A tryptophan on a strand gives this target site its character: a broad, flat, greasy surface with a single polar N-H. The target is Peptidase P60 from Burkholderiaceae, and the binder is a small helical protein of 86 residues. Whatever is called a binding effect here is a computer's prediction, and the structures are computed too; nothing has been measured.

Target sequence: MMCTRAEFVAEARTWLHTPFKAQGRLKGIGVDCGGLVVCVAKSFGLTEFDVSGYKLRMGESLATYCEANMQRVALADADAADVLLFQWNGTPSHVAILTDRDHVIHAFVPNKEVIEHRLDDRMRSLIRCAYHVPGVV
Starting binder: QEEQDERNRKTVEAADELEQEMAAAGKSDEEIMKALLERADGNLAVVIAYLMMSGFQEVLEDAVADIEDLNYKTFFQGIDIMAALN

The two are predicted to dock like this:
Amino acid sequence: MMCTRAEFVAEARTWLHTPFKAQGRLKGIGVDCGGLVVCVAKSFGLTEFDVSGYKLRMGESLATYCEANMQRVALADADAADVLLFQWNGTPSHVAILTDRDHVIHAFVPNKEVIEHRLDDRMRSLIRCAYHVPGVV
Amino acid sequence: QEEQDERNRKTVEAADELEQEMAAAGKSDEEIMKALLERADGNLAVVIAYLMMSGFQEVLEDAVADIEDLNYKTFFQGIDIMAALN
């Protein structure tokens, strides 16, 4: 299965304003950061992967899931539809989808919903890795 | 502003101390989370930010919708405080 970068981003944008909900997978009702990536990829048949039964403290699991399911790319080469992995205090903690080189869409806890916004220098400083979603062209 | 920033710093320091003590005593992550929430001393948004920075994923499900003062500023203030403690 394949889709273009523009199609991936357009589908992600259909999730705008979906409330944040841990383990949520339902557009308009609730989604978390990883759920947004998984749900958009599943809409094009790019993956069957998902995670259920989250542990209270996940440790390195988010990074493990990213490494197992996507292709690492150099941060300088990351572009629309690529996924950024962020870390807080050295712990992989959050993922977002690039909508262009300067903007992301994500289900972000402090904003309590899916939003799209410009990456400021603060968030850029917390990026751990960037990934390409297999099948996005 | 300066008074709230100092209160936030003390809250993060106390949470970090308590977590370390409880972890060393073999307490579960659930016991630690509950203790931190009970001792938030009216600064719940900052304690939630601390918990998220420490990797407590399930707190998000129970707390986020009800925490109006959890926002971009308070979240990253917690991160800055934790970075300074390390």

The tryptophan is W88. Around it on the target lie greasy F108, V109 and P110, positively charged R57, K112 and R122, and negatively charged D120. Each mutant below is compared with the incumbent, the best design so far. An edit is carried forward only when its mutant becomes the incumbent.

## V64->A

Problem: V64 sits on the binder's helix 4. What happens when this side chain is trimmed to alanine?

Solution: Predicted binding is improved, and the mutant becomes the incumbent. V64 packs against target V109 and K112, while A64 only grazes them. Elsewhere, binder E61 now packs on V109 and M53 on N89, though E19 and D29 lose their salt bridges with R57. Perhaps the smaller side chain leaves room for its neighbors to settle.

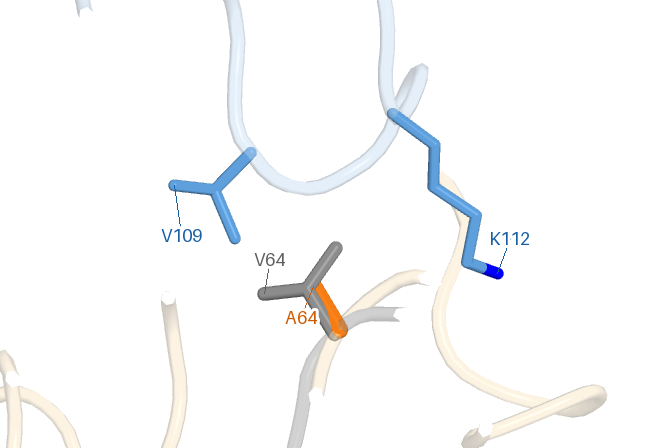
V64->A in close-up, with the old side chain gray, the new one orange, and target V109 and K112 blue. The close-ups each come from a single predicted structure, whose polar contacts are dashed; the discussion ignores those that don't recur across predictions.

## I67->V

Problem: I67 lies in the loop after helix 4. Does valine, one carbon shorter, serve as well?

Solution: The modelled interaction gets weaker, so I67 stays. The recorded contact is the same before and after: a hydrogen bond from the binder's backbone to target K112. The contacts therefore don't explain the loss.

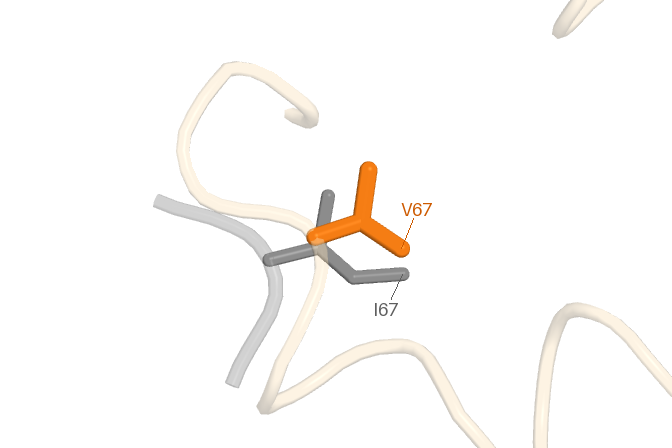
I67->V in close-up, where no target residue is close enough to be drawn.

## N71->H / F75->L

Problem: N71 is in the loop before helix 5, and F75 is on that helix. How does the double replacement fare?

Solution: It is far inferior by the score, and the incumbent stands. F75 packs on target W88, F108 and P110, whereas N71 only brushes P110. The mutant has no reliably modelled placement, so its new contacts can't be read. Losing the aromatic ring of F75 is a plausible cause, but the pair doesn't separate the two replacements.

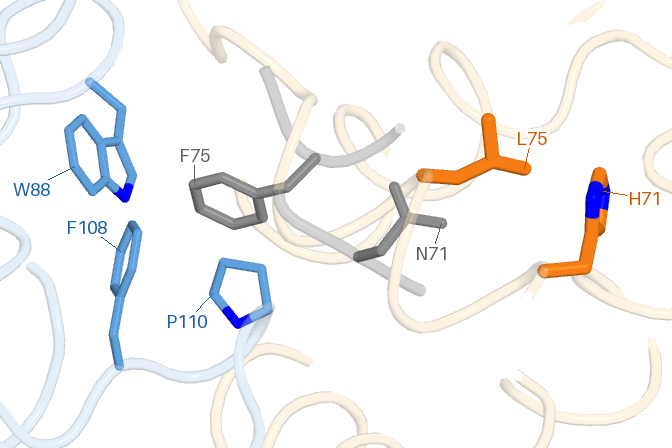
N71->H and F75->L laid onto the earlier design's pose, with target W88, F108 and P110.

## L70->I / N71->W

Problem: These neighbors share the loop before helix 5. Can it take a branched side chain and a large aromatic one together?

Solution: The predicted effect is strongly negative, and neither replacement is kept. In the incumbent, L70 packs on target P110 and K112 and its backbone hydrogen-bonds to K112; N71 makes slight contact with P110. Again the model settles on no dependable placement. The bulk of W71 may be a burden, but nothing here isolates it.

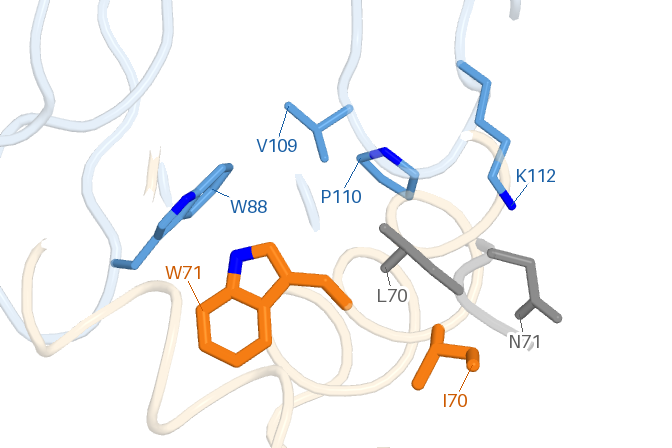
L70->I and N71->W laid onto the earlier design's pose, with target W88, V109, P110 and K112.

## D62->F / N71->W

Problem: D62 is on helix 4, N71 in the loop before helix 5. What if both become aromatic?

Solution: Predicted binding is much weaker, and the incumbent is unchanged. Neither original residue does much: D62 lightly meets target A22, and N71 lightly meets P110. The mutant's placement is too uncertain to interpret. Two large, greasy side chains replace two small polar ones, which may be hard to accommodate, though the blame can't be divided.

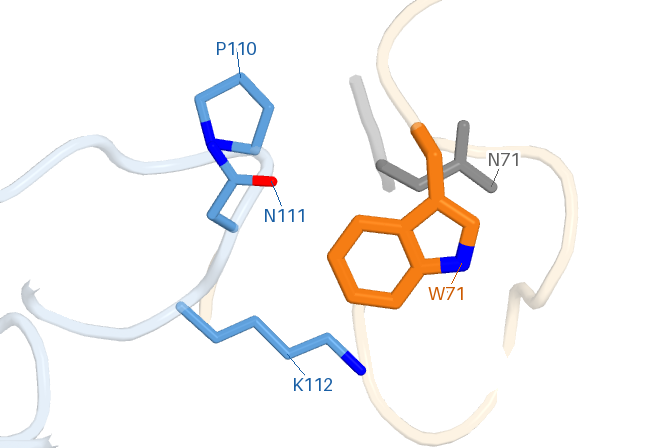
N71->W in close-up, with target P110, N111 and K112.

## N71->L

Problem: Now N71 changes alone. Can leucine take its place in the loop?

Solution: No gain here: the modelled interaction gets far weaker, and N71 remains. This time the effect belongs to one replacement. N71 has only a marginal contact with target P110, so lost contact is a poor explanation, and the mutant's own pose is unreliable. A greasy side chain may simply suit this loop less than a polar one.

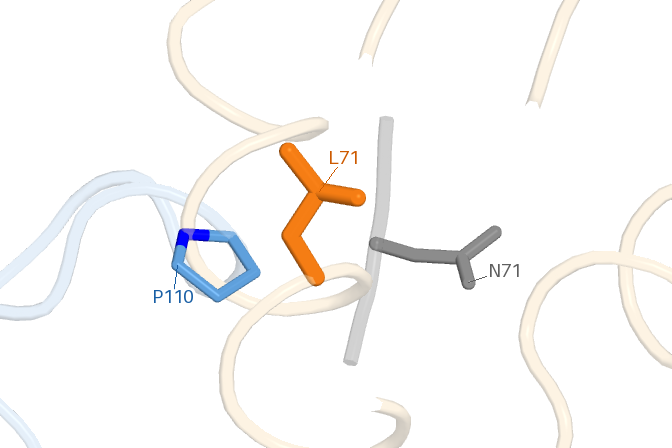
N71->L laid onto the earlier design's pose, with target P110.

## F76->M

Problem: F76 sits on helix 5. What does exchanging its rigid ring for a flexible methionine do?

Solution: The mutant is far superior by the score and becomes the incumbent. F76 packs on target W88, F108, R122, M123 and L126; M76 keeps only M123 and L126. Meanwhile binder M52 comes to pack on W88, and both L60 and L70 on V109. M53 loses N89, and the L70 backbone loses its hydrogen bond to K112. The slimmer, more flexible side chain may let these neighbors fit better.

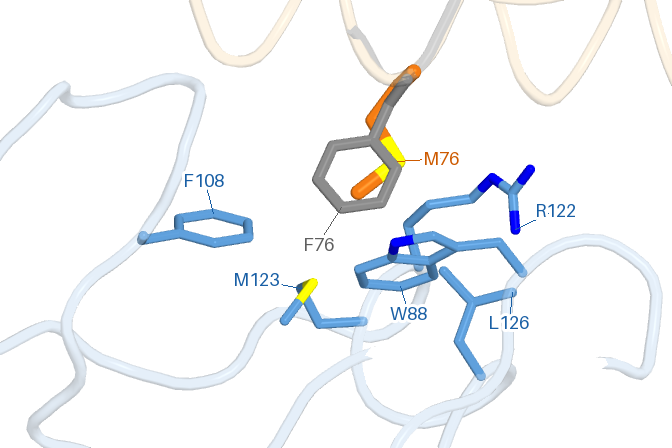
F76->M in close-up, with target W88, F108, R122, M123 and L126.

## D62->W / A64->Y

Problem: Both positions are on helix 4. Would two large aromatics find something to hold?

Solution: Predicted binding is sharply reduced, so D62 and A64 stay. Each begins with only light contact, D62 at target A22 and A64 at V109 and K112, and neither new ring gains a lasting one. The binder shifts: M52 leaves W88 and L70 leaves K112, while M53 reaches W88, D29 reaches L56 and E19 pairs with R57. Excess bulk may be pushing the helix out of place.

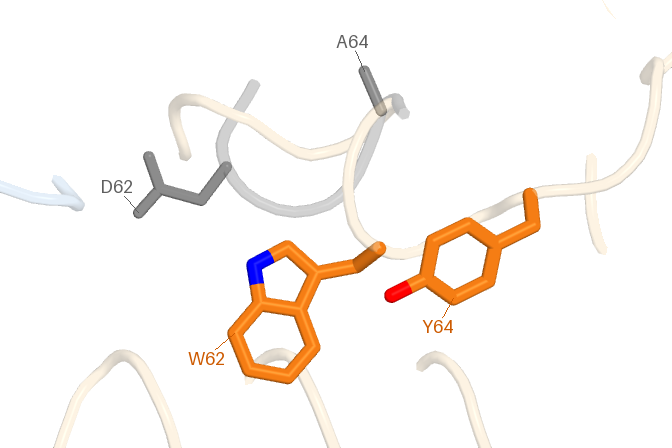
D62->W and A64->Y, the old binder laid onto the new pose, with no target residue close enough to be drawn.

## E61->F

Problem: E61 is on helix 4. Would an aromatic ring do better than this charged side chain?

Solution: The predicted effect is negative, and E61 is retained. E61 packs on target F20 and V109; F61 keeps V109 but loses F20. L60 also leaves V109, and L70 stops packing on K112, although the backbones of L70 and A64 now hydrogen-bond to K112. The larger ring may be disturbing its neighbors.

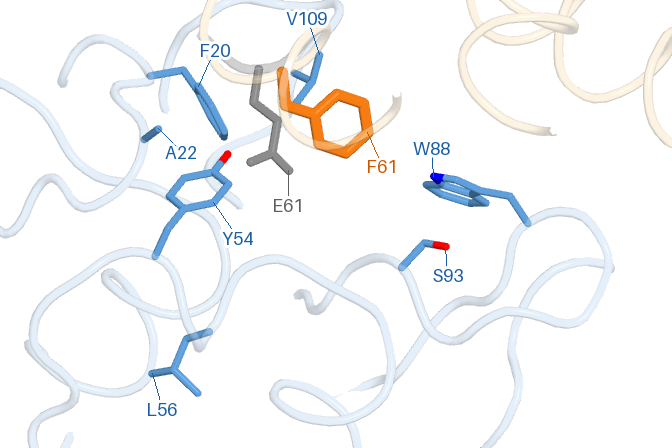
E61->F in close-up, with target F20, A22, Y54, L56, W88, S93 and V109.

## E61->L

Problem: Is leucine, greasy but not aromatic, a better choice at the same position?

Solution: It is inferior by the score, and the incumbent holds. L61 keeps no steady contact with the target, losing both F20 and V109. L60 again leaves V109, and L70 again stops packing on K112. New contacts from Q57 to M58, and from the D62 side chain to the backbone of A22, don't make up for this in the prediction.

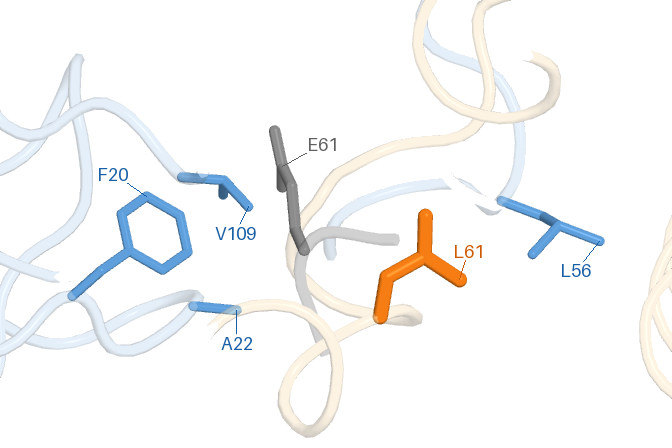
E61->L in close-up, with target F20, A22, L56 and V109.

## Q57->N / E68->D

Problem: Q57 is on helix 4 and E68 in the loop after it. Each loses one carbon and keeps its chemical type. Is that harmless?

Solution: Predicted binding is weaker, so neither replacement is adopted. Q57 lightly touches target W88 and S93. N57 does more, packing on S93 and hydrogen-bonding to L56 and M58, while D68 loses E68's faint contact with K112. The binder also shifts: E19 and D29 regain R57, but L70 gives up V109, P110 and K112. That greasy contact may matter more, though the pair leaves the cause open.

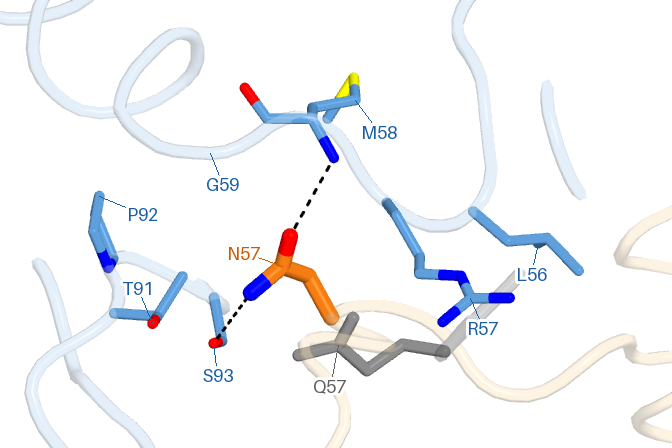
Q57->N in close-up, with target L56, R57, M58, G59, T91, P92 and S93.

## E68->Q

Problem: Here E68 changes alone, keeping its size but losing its charge. Does the charge matter?

Solution: The modelled interaction gets weaker, and E68 stays. Both E68 and Q68 merely skim target K112, and E61 even gains a salt bridge with R57. The likeliest reason is electrostatic: a negative charge suits the positive lysine better than a neutral amide does.

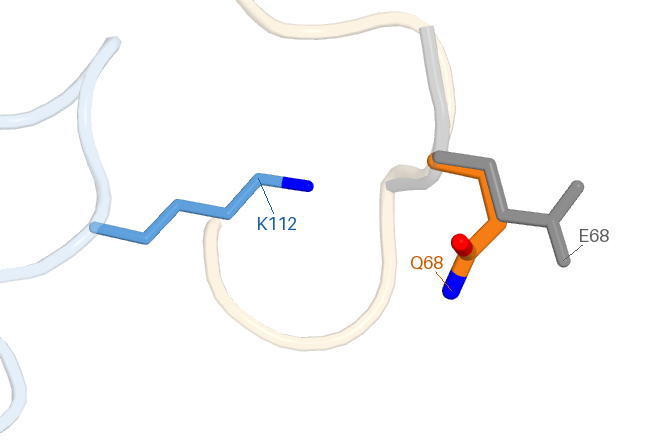
E68->Q in close-up, with target K112.

## Q57->L / E61->V

Problem: Two polar residues on helix 4 become greasy. Does the site reward that?

Solution: Predicted binding is much reduced, and the incumbent stays. L57 packs on target Y54 and M58 and gains a backbone hydrogen bond with L56, but V61 loses F20 and V109. As the pose shifts, L60 leaves V109 and L70 leaves V109 and P110. The gains at position 57 may not repay those losses; the two replacements remain unseparated.

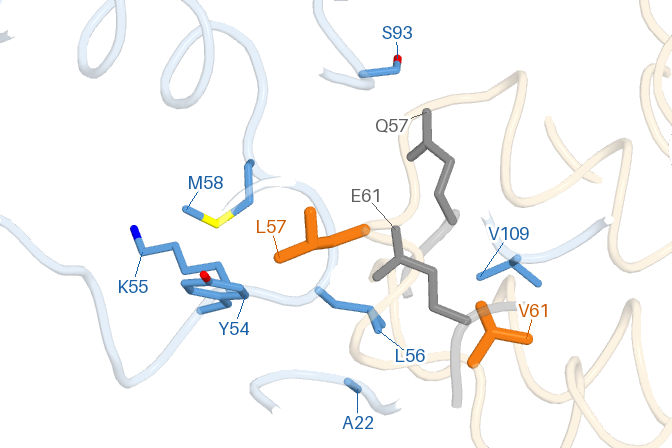
Q57->L and E61->V in close-up, with target A22, Y54, K55, L56, M58, S93 and V109.

## E61->Y / N71->T

Problem: Tyrosine offers a ring and a hydroxyl on helix 4, and threonine keeps the loop polar. Does this pair work?

Solution: It scores as inferior, so both original residues remain. Y61 packs on target L56 and V109 and hydrogen-bonds to W88, but gives up F20. T71 touches P110 as faintly as N71 does. L60 leaves V109, and L70 leaves V109 and P110. As with F61, a bulky ring may be displacing its neighbors, though T71 could contribute.

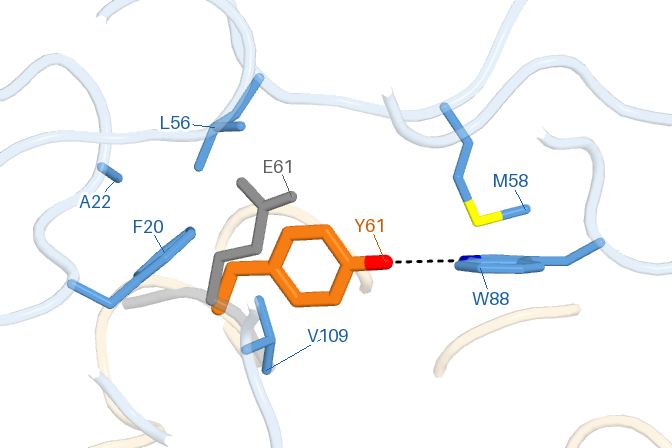
E61->Y in close-up, with target F20, A22, L56, M58, W88 and V109.

## F56->R / Q57->M

Problem: On helix 4, a ring gives way to a positive charge and an amide to a flexible, greasy chain. What follows?

Solution: Predicted binding is stronger, and the mutant becomes the incumbent. M57 packs on target M58 and W88, where Q57 barely reaches W88 and S93. F56 only grazes R57, and R56 has no steady contact. E61 and D62 now form salt bridges with R57, while I79 leaves W88. Methionine against greasy W88 and M58 is a sensible match, but the pair shares the credit.

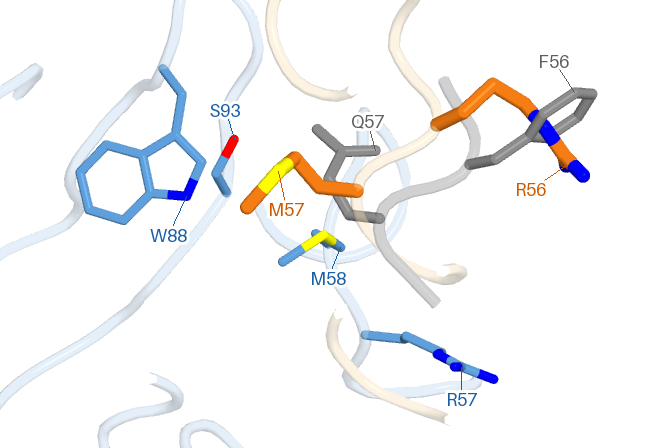
F56->R and Q57->M in close-up, with target R57, M58, W88 and S93.

## M52->F

Problem: M52 is on helix 3. Would a phenylalanine ring improve on it?

Solution: The predicted effect is negative, and M52 stays. M52 packs on target W88; F52 holds W88 and adds M58. However, M57 loses W88, even as I79 regains it. The stiffer ring may be crowding M57 away from the tryptophan.

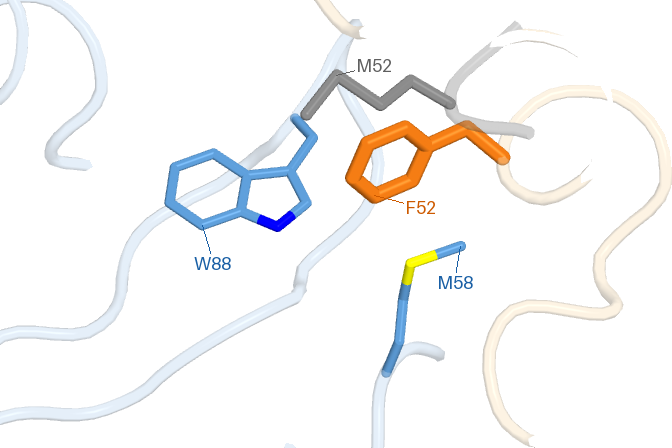
M52->F in close-up, with target M58 and W88.

## E58->Q / D62->L

Problem: Two negative charges on helix 4 are removed. Can the binder spare them?

Solution: The modelled interaction gets weaker, so both acids remain. L62 packs on target A22 but can't keep D62's salt bridge with R57. At position 58, the backbone hydrogen bond to R57 disappears as well. Losing negative charge beside a positive arginine is a reasonable explanation, without showing which replacement costs more.

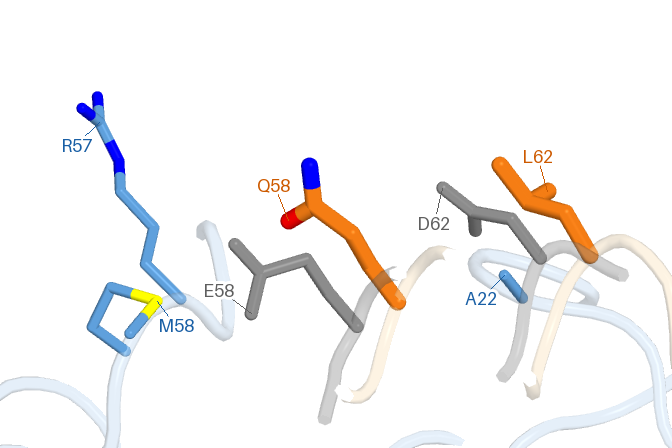
E58->Q and D62->L in close-up, with target A22, R57 and M58.

## E61->I / N86->Y

Problem: E61 is on helix 4 and N86 at the binder's far end. Can a greasy side chain and an aromatic one replace them?

Solution: Predicted binding is reduced, and the incumbent is kept. I61 still packs on target F20 and V109 but loses the salt bridge with R57. Y86 packs on N89 instead of hydrogen-bonding to it. D62 also loses R57, and M57 loses W88. The missing charge at position 61 fits the result, but the pair doesn't prove it.

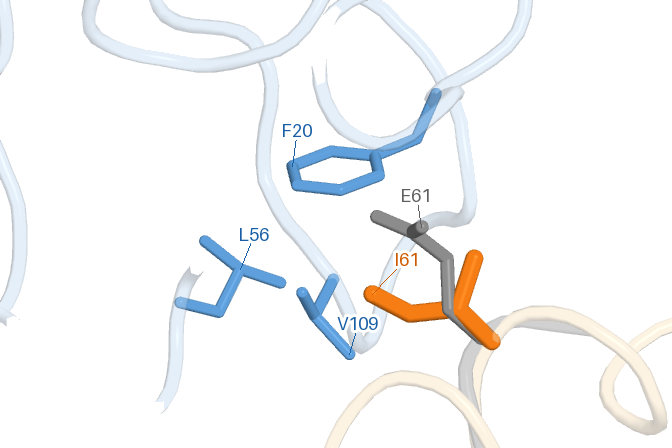
E61->I, the old binder laid onto the new pose, with target F20, L56 and V109.

## What this target wants

The best design overall is the F56->R / Q57->M mutant, which also carries V64->A and F76->M. Its predicted binding is far stronger than the starting binder's.

Final binder: QEEQDERNRKTVEAADELEQEMAAAGKSDEEIMKALLERADGNLAVVIAYLMMSGRMEVLEDAAADIEDLNYKTFMQGIDIMAALN

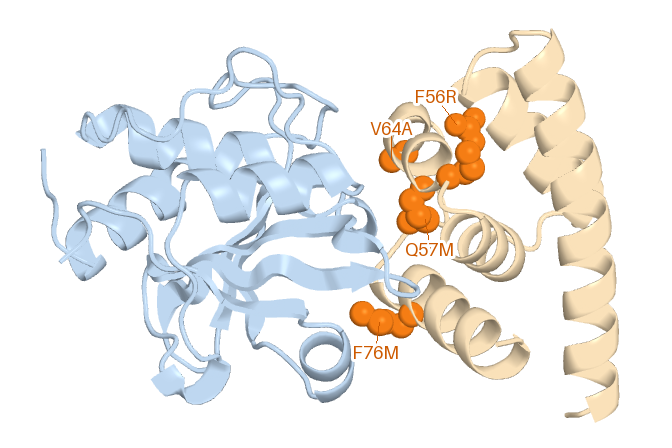
The whole final complex, target pale blue and binder pale orange, with side chains that differ from the start as orange spheres.

The predictions favor greasy side chains around target W88, F108, V109 and P110: M52, M57, L60, L70 and F75 on the binder. Flexible methionine does well at 57 and 76, and at 52 it outscores phenylalanine. The evidence for M57 comes from a pair, as does the warning against changing F75 or L70.

Near target R57, the predictions favor negative charge. All five replacements of E61 score worse, two of them alone. D62 also looks worth keeping, though it was only changed in pairs. E68 suits the neighborhood of K112, while Y72 and D80 meet D120 and R122 in the final model.

Position 64 is best kept small, and N71 is best left alone: leucine fails there by itself, and every pair that changes N71 scores worse. What to avoid is bulk on helix 4 where space seems short, and greasy replacements for acids that face R57. More contacts don't guarantee a better prediction; what the neighbors lose counts too.